# Tuning a nanobody against a GNAT family N-acetyltransferase

The target is a GNAT family N-acetyltransferase from Pasteurellaceae.

Target sequence: MSDPMIGLLSLQEELSKNRITLRNCTNSKLCMFFDKPEGIPRFTYVIVNEGEILSFCNFVLVEPINDTPCFQIGYAVPEKFQNKGFGKEIAKLALIEFLTNMFRDSSFKNLYIESVISIDNLASQKITNYILSTKPEQIIDSISNEKMFCYQKLFSAFDEFNKL

Starting nanobody: QVQLVESGGGLVQTGDSLRLSCAASGRYFRFFNMGWFRQAPGKERELVAAISRLGDKTYYADFAKGRFTISRDNAKNMLYLRMSSLKPEDTAVYYCAASLGNFPSGLNELVAYWGQGTQVTVSS

Co-folded model of the target and the binder:
């Protein structure tokens, strides 16, 4: 899975050049973009002010867990907007919007949300603990050999995820 | 990842029947709402029929009602479209689609995987 900051910068470039159109979400602060980099479905949520992305959160389809669909969450905030709570804000808003949309019909009844974070990234770990409230497993990334925490949370269509 | 491969198209006469098949690879087939779309030359792609992930709900466009039947076999990872009483205006490339969108109103908006398409040509 790629670095969310790379995705943010790429999306900002496309938006600035009028190459994409964002969709309005139920939450009026959020816009959404759907694409398939390398054939893999990805939902991207942003908060935008006057054409500038303030915060970014995406969901990428990954391998299922126990025969249940799984999406990996990633989030980023442009450097100049960091340390203002924007990452925590969009992670919560996007998760609620995403789960609501995925469950609204009979498309999915259960979904896993997964977050894979470097053990050294304490800020992202705090955000992930806030939105998922689950204990991670430590893993080693097979490419970089970097130590990572893997958080996995099962959500059901009948859960009250608005109480995040 | 999922790959979708359509088959069963061809040249037929008005009034003939055809059965289109869509073979899916990968582990996610049963999790998708599925649809058949078609695109005639110079026209936009349009929904023909859709079936929910469990197969318990179906949707048909007005032009397909009473003539076309969509079905799926989740054990075999197959989606089908049986077309009867074919007309020249049914001539199009037919595409299989796997969607993460809500059934049926959101199906077209969030298609995760498209097939390459199969040509159906109905001569008068």
């Amino acid at each position: 899975m790629s670095d969310p900051m790379i995705g943010l910068l790429s999306l900002q470039e496309e938006l600035s050049k009028n190459r994409i159109t964002l969709r309005n979400c139920t939450n009026s602060k959020l816009c959404m973009f759907f694409d398939k980099p390398e054939g893999i479905p990805r939902f991207t949520y942003v908060i935008v002010n006057e054409g500038e992305i303030l915060s970014f959160c995406n969901f990428v389809l990954v391998e299922p867990i126990n025969d249940t669909p799984c999406f990996q969450i990633g989030y980023a905030v442009p450097e100049k907007f960091q340390n203002k709570g924007f990452g925590k804000e969009i992670a919560k808003l996007a998760l609620i919007e995403f789960l609501t949309n995925m469950f609204r019909d009979s498309s999915f009844k259960n979904l896993y949300i997964e977050s894979v974070i470097s053990i050294d990234n304490l800020a992202s770990q705090k955000i992930t603990n806030y939105i998922l409230s689950t204990k991670p497993e430590q893993i080693i990334d097979s490419i970089s050999n970097e130590k990572m925490f893997c958080y996995q949370k099962l959500f059901s269509a009948f859960d009250e995820f608005n109480k995040l | 990842q999922v790959q979708l491969v359509e088959s069963g198209g061809g040249l037929v006469q008005t009034g003939d029947s055809l059965r289109l098949s869509c073979a899916a690879s990968g582990r996610y087939f049963r999790f998708f709402n599925m649809g058949w779309f078609r695109q005639a030359p110079g026209k936009e792609r349009e929904l023909v029929a859709a079936i929910s992930r469990l197969g318990d709900k179906t949707y048909y466009a007005d032009f397909a009602k009473g003539r076309f039947t969509i079905s799926r076999d989740n054990a075999k990872n197959m989606l089908y479209l049986r077309m009867s009483s074919l007309k020249p205006e049914d001539t199009a490339v037919y595409y299989c689609a796997a969607s993460l969108g809500n059934f049926p109103s959101g199906l077209n908006e969030l298609v995760a995987y498209w097939g390459q398409g199969t040509q159906v040509t109905v001569s008068s």

All structures here are models, and every call on whether a change helped, hurt or preserved binding came from computation, not measurement.

## Round 1: F to Y at position 31

Changing F to Y at position 31, in the nanobody's CDR1 loop, gave a poorer predicted binder than the start. (Positions are counted straight along each chain, with no antibody numbering scheme.)

Tyrosine adds a hydroxyl to the ring, which can be costly to bury without a hydrogen-bonding partner. But neither the starting design nor this variant could be placed reliably on the target, so there were no trustworthy contacts to explain the result. F31 stayed.

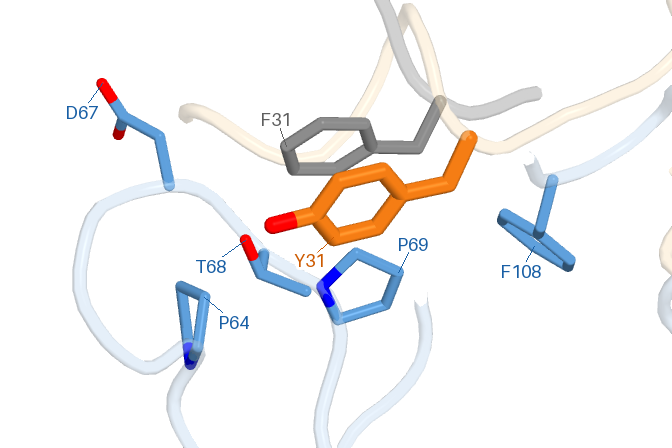
F to Y at position 31 near target P64, D67, P69 and F108, with the old side chain in gray, the new one in orange and the target's residues in blue. In every panel, a dashed line is a polar contact in that particular model; a bond that most other predictions lack is treated as absent in the text.

## Round 2: R to K at position 53

With R to K at position 53, in CDR2, predicted affinity fell. Lysine keeps the positive charge but gives up arginine's flat guanidinium group, which can stack on rings and donate hydrogen bonds in several directions. The binding mode remained uncertain, so whether that mattered here was unclear. The arginine was kept.

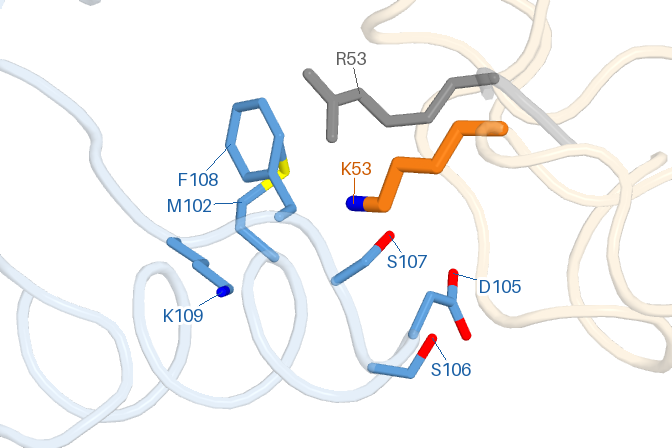
R to K at position 53, shown with target D105, S106, S107 and F108.

## Round 3: A to I at position 112

The predicted effect of A to I at position 112, in CDR3, was negative. Isoleucine is bulkier than alanine and branches close to the backbone, so it needs more room. Without a dependable model of either complex, crowding was only a guess. The starting sequence remained the best design so far.

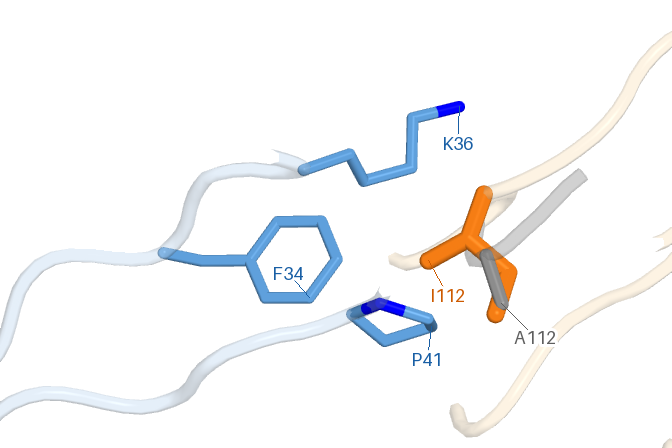
A to I at position 112, shown with target F34, K36 and P41.

## Round 4: R to S at position 27

Changing R to S at position 27, in CDR1, left predicted affinity about the same. A long, charged side chain gave way to a short, neutral one, and the nanobody still had no well-defined position on the target. The tie therefore said little about what R27 might do in a bound complex, and the change was not adopted.

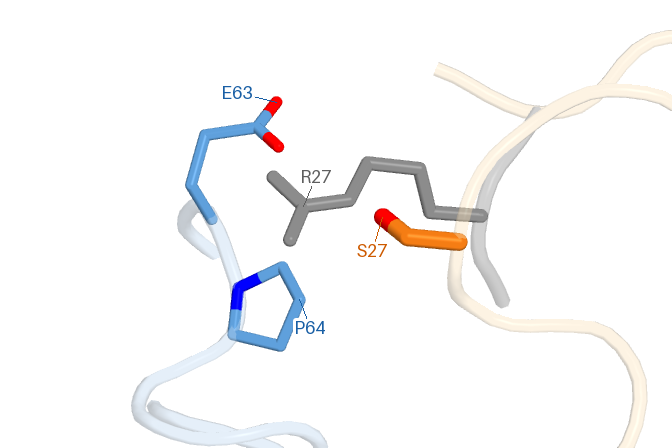
R to S at position 27, shown with target E63 and P64.

## Round 5: K to I at position 57 and L to D at position 100

K to I at position 57, in CDR2, came together with L to D at position 100, in CDR3, and the pair was predicted to destabilize the complex. One change replaced a charge with a hydrophobic group, and the other did the reverse. No reliable binding mode emerged, and the loss could not be assigned to either change alone. Both were dropped.

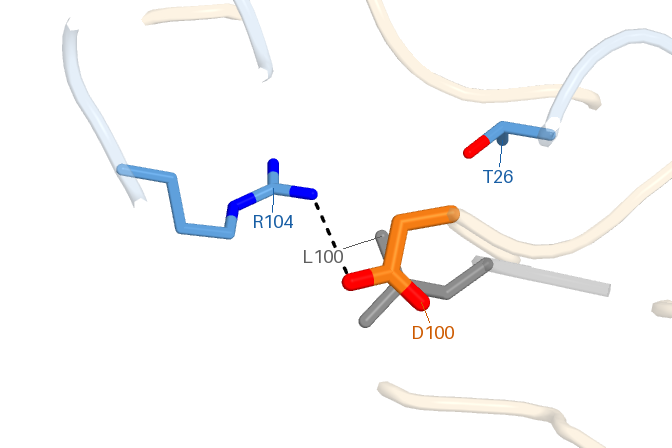
L to D at position 100, with the old binder laid onto the new pose and target T26 and R104 drawn.

## Round 6: K to Y at position 57

Predicted affinity was lower with K to Y at position 57. An aromatic ring offers a broad surface for packing, but it only helps if there is something to rest against. The nanobody's placement was still unresolved, leaving the result without a structural explanation. K57 stayed.

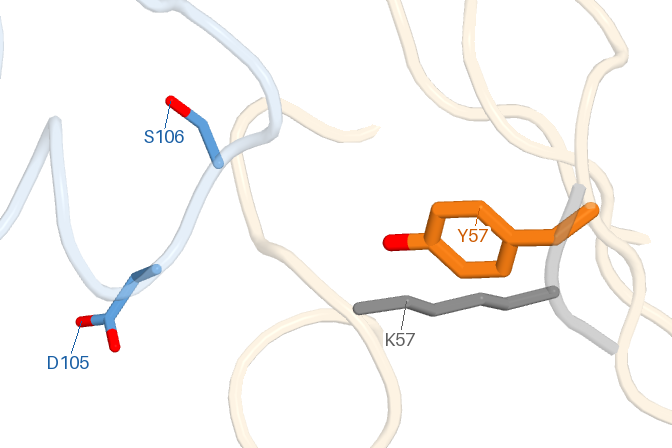
K to Y at position 57, shown with target D105 and S106.

## Round 7: Y to F at position 28 and V to I at position 111

Combining Y to F at position 28, in CDR1, with V to I at position 111, in CDR3, made a poorer predicted binder. Both changes make the nanobody a little more hydrophobic, one by removing a hydroxyl and the other by adding a carbon. Neither this variant nor its parent docked convincingly, so contacts could not account for the drop. The starting sequence was still the best design so far.

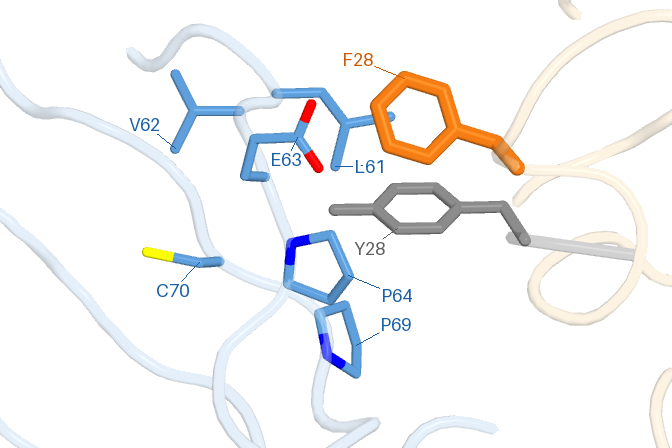
Y to F at position 28, shown with target L61, V62, E63 and P64.

## Round 8: G to F at position 101

With G to F at position 101, in CDR3, predicted affinity rose sharply. For the first time, the nanobody settled into a well-defined position on the target. Its new F101 lay against the target's F43, on a strand, and M102 and D105, on a helix.

Glycine has no side chain to offer such a surface. A phenylalanine ring suits both an aromatic neighbor and the flexible, nonpolar side chain of methionine, so it probably supplied a hydrophobic anchor. Replacing glycine may also have made the loop less floppy. This variant became the best design so far.

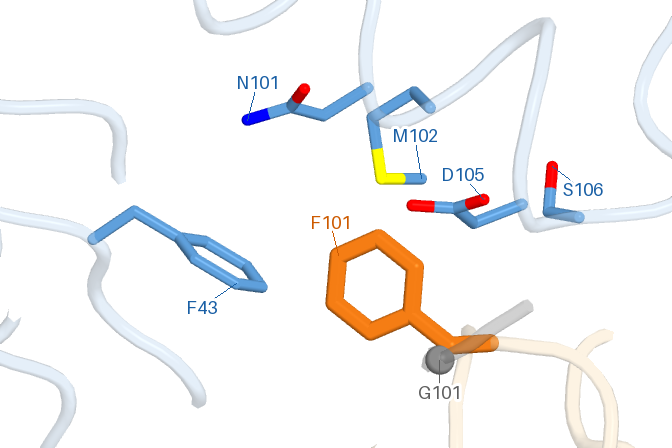
G to F at position 101, shown with target F43, M102, D105 and S106.

## Round 9: L to V at position 100

Changing L to V at position 100 had a strongly negative predicted effect. In the best design so far, the nanobody's L100 nestled against target F43 and F71. With valine there, the model no longer found a reliable way to bind.

Valine is hydrophobic too, but it is shorter and branches nearer the backbone, so it may not have reached those rings. A need for a nonpolar side chain of leucine's length would also fit the aspartate in round 5, though that test was muddied by a second change and an uncertain binding mode. L100 was kept.

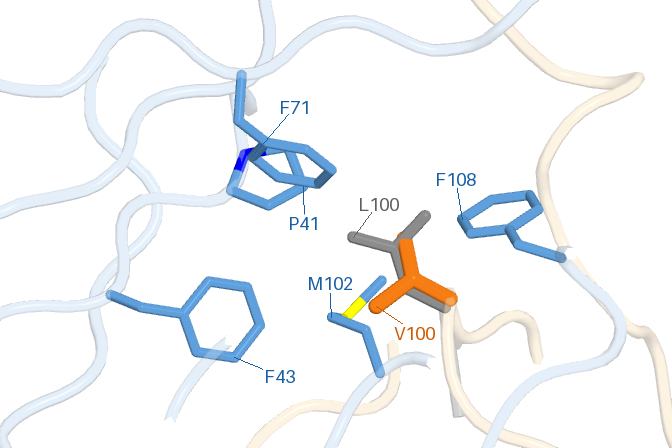
L to V at position 100, shown with target P41, F43, F71, M102 and F108.

## Round 10: R to S at position 30

R to S at position 30, in CDR1, was roughly neutral for predicted affinity. The nanobody's R30 had formed a salt bridge with D67, on a target loop, while serine made no lasting contact with the target.

The salt bridge apparently contributed little. That is common for charge pairs exposed to solvent, since water is nearly as good a partner for each side. With nothing gained, R30 stayed.

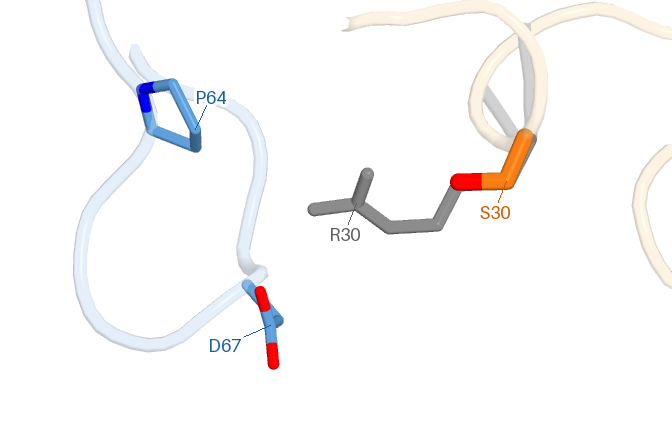
R to S at position 30, shown with target P64 and D67.

## Round 11: Y to F at position 28 and V to I at position 111

Y to F at position 28 and V to I at position 111 were tried again, now alongside F101, and predicted affinity was higher. The nanobody's Y28 had hydrogen-bonded to target E63 and rested on P64. F28 gave up the hydrogen bond and sat against L61, E63 and P64. At position 111, valine had only grazed target F34, and isoleucine brushed both F34 and K36.

Losing the hydroxyl may have let the ring settle toward the hydrophobic L61, but the changes were never separated, so the credit belongs to the pair. The contrast with round 7 suggests that small packing adjustments pay off only once the binder is anchored. Both changes were carried into the new best design so far.

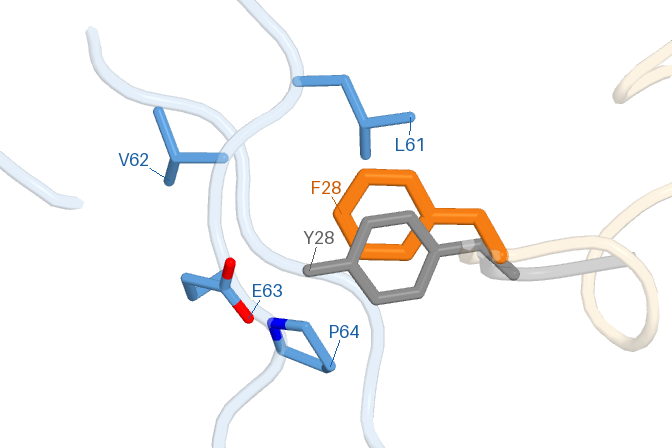
Y to F at position 28, with target L61, V62, E63 and P64 drawn around it.

## Round 12: A to L at position 112

Changing A to L at position 112 produced a much poorer predicted binder. The backbone hydrogen bond from this position to target K36 survived, but contacts shifted elsewhere. The nanobody's Q1 picked up target E38, and its F28 gained V62 while losing E63.

These shifts do not clearly explain so large a loss. The bigger side chain may have nudged the nanobody out of its preferred fit, which would agree with the result for isoleucine in round 3. A112 stayed.

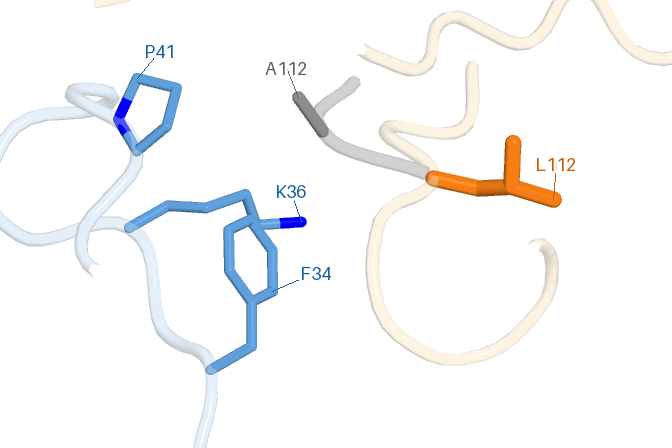
A to L at position 112, shown with target F34, K36 and P41.

## Round 13: R to N at position 53 and F to G at position 101

When R to N at position 53 was paired with F to G at position 101, predicted affinity fell steeply. Beforehand, the nanobody's R53 had hydrogen-bonded to target S107 and lain against F108, while its F101 covered target F43, M102 and D105. Afterward, the complex had no dependable arrangement.

Round 8 makes the missing ring the likely main cause. The shorter asparagine may also have fallen short of the target loop, but its share could not be isolated. Neither change was kept.

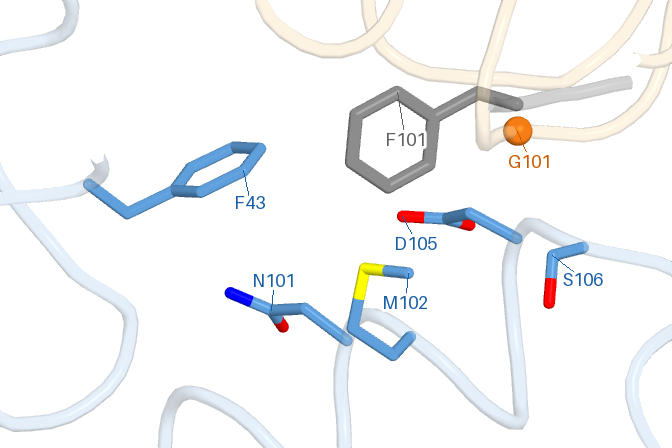
F to G at position 101, shown with target F43, M102, D105 and S106.

## Round 14: R to Y at position 27

Predicted affinity held about level with R to Y at position 27. The nanobody's R27 had made a salt bridge with target E63. Tyrosine hydrogen-bonded to the same glutamate and leaned on both E63 and P64.

The new contacts may have offset the lost charge pair. Since serine also tied in round 4, albeit without a reliable binding mode, the position may simply matter little. The best design so far kept R27.

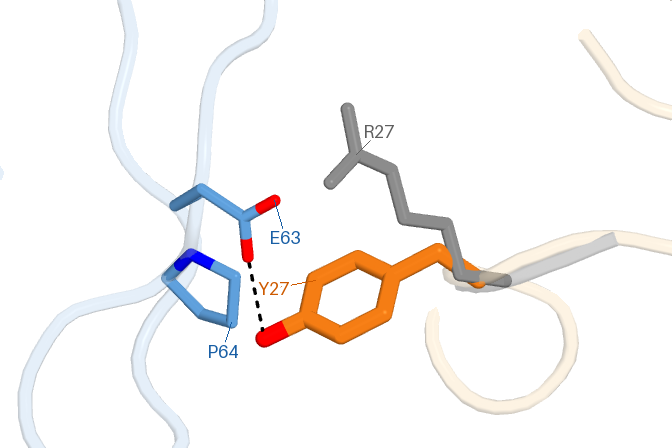
R to Y at position 27, shown with target E63 and P64.

## Round 15: S to T at position 105

S to T at position 105, in CDR3, was predicted to destabilize the complex. Neither side chain made a persistent contact with the target, yet the nanobody's L107 lost touch with target D105, and its L110 with target M32.

The effect was probably indirect. Threonine's extra methyl group restricts the backbone and could have reshaped the loop that presents those leucines. The serine was retained.

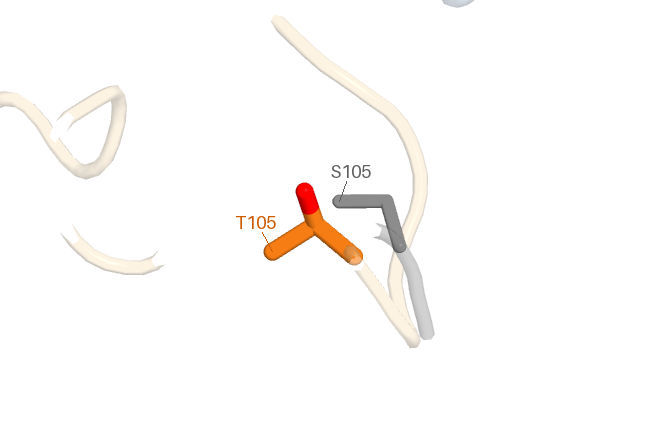
S to T at position 105, with no target residue close enough to be drawn.

## The final design

The best design overall came from round 11. It carried G to F at position 101, Y to F at position 28 and V to I at position 111. It was a far better predicted binder than the start, with a confidently modelled interface.

Final sequence: QVQLVESGGGLVQTGDSLRLSCAASGRFFRFFNMGWFRQAPGKERELVAAISRLGDKTYYADFAKGRFTISRDNAKNMLYLRMSSLKPEDTAVYYCAASLFNFPSGLNELIAYWGQGTQVTVSS

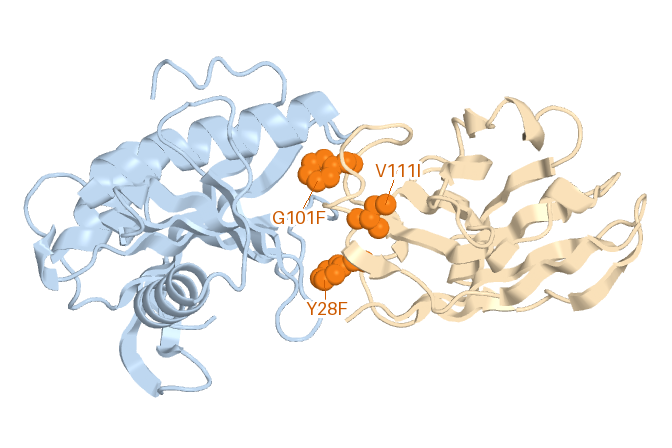
The whole final complex, with the target in pale blue, the nanobody in pale orange and the side chains that differ from the start as orange spheres.

## What this target wants

Above all, the predictions favor hydrophobic side chains from CDR3 on the patch formed by target F43, F71 and M102. That means an aromatic ring at nanobody position 101 and leucine's reach at position 100. With that anchor present, they also favor F28, against target L61, E63 and P64, as a pair with I111.

Other contacts surrounded this core in the model. The nanobody's F31 rested on target P64, D67, P69 and F108, and its R53 engaged S107 and F108. Both are worth keeping, though they were changed singly only before the binding mode was clear. The nanobody's N102 hydrogen-bonded to the target backbone at D105 and S107, its E109 paired with R23, its L110 lay on R23, M32 and F34, and its Y113 met K36, G39 and P41. None of those positions was varied.

The salt bridges from nanobody positions 27 and 30 looked individually dispensable. What the predictions disfavor is shortening L100, removing the ring at 101, putting a bulky side chain at 112, or swapping S105 for threonine, even though that serine makes no steady contact with the target.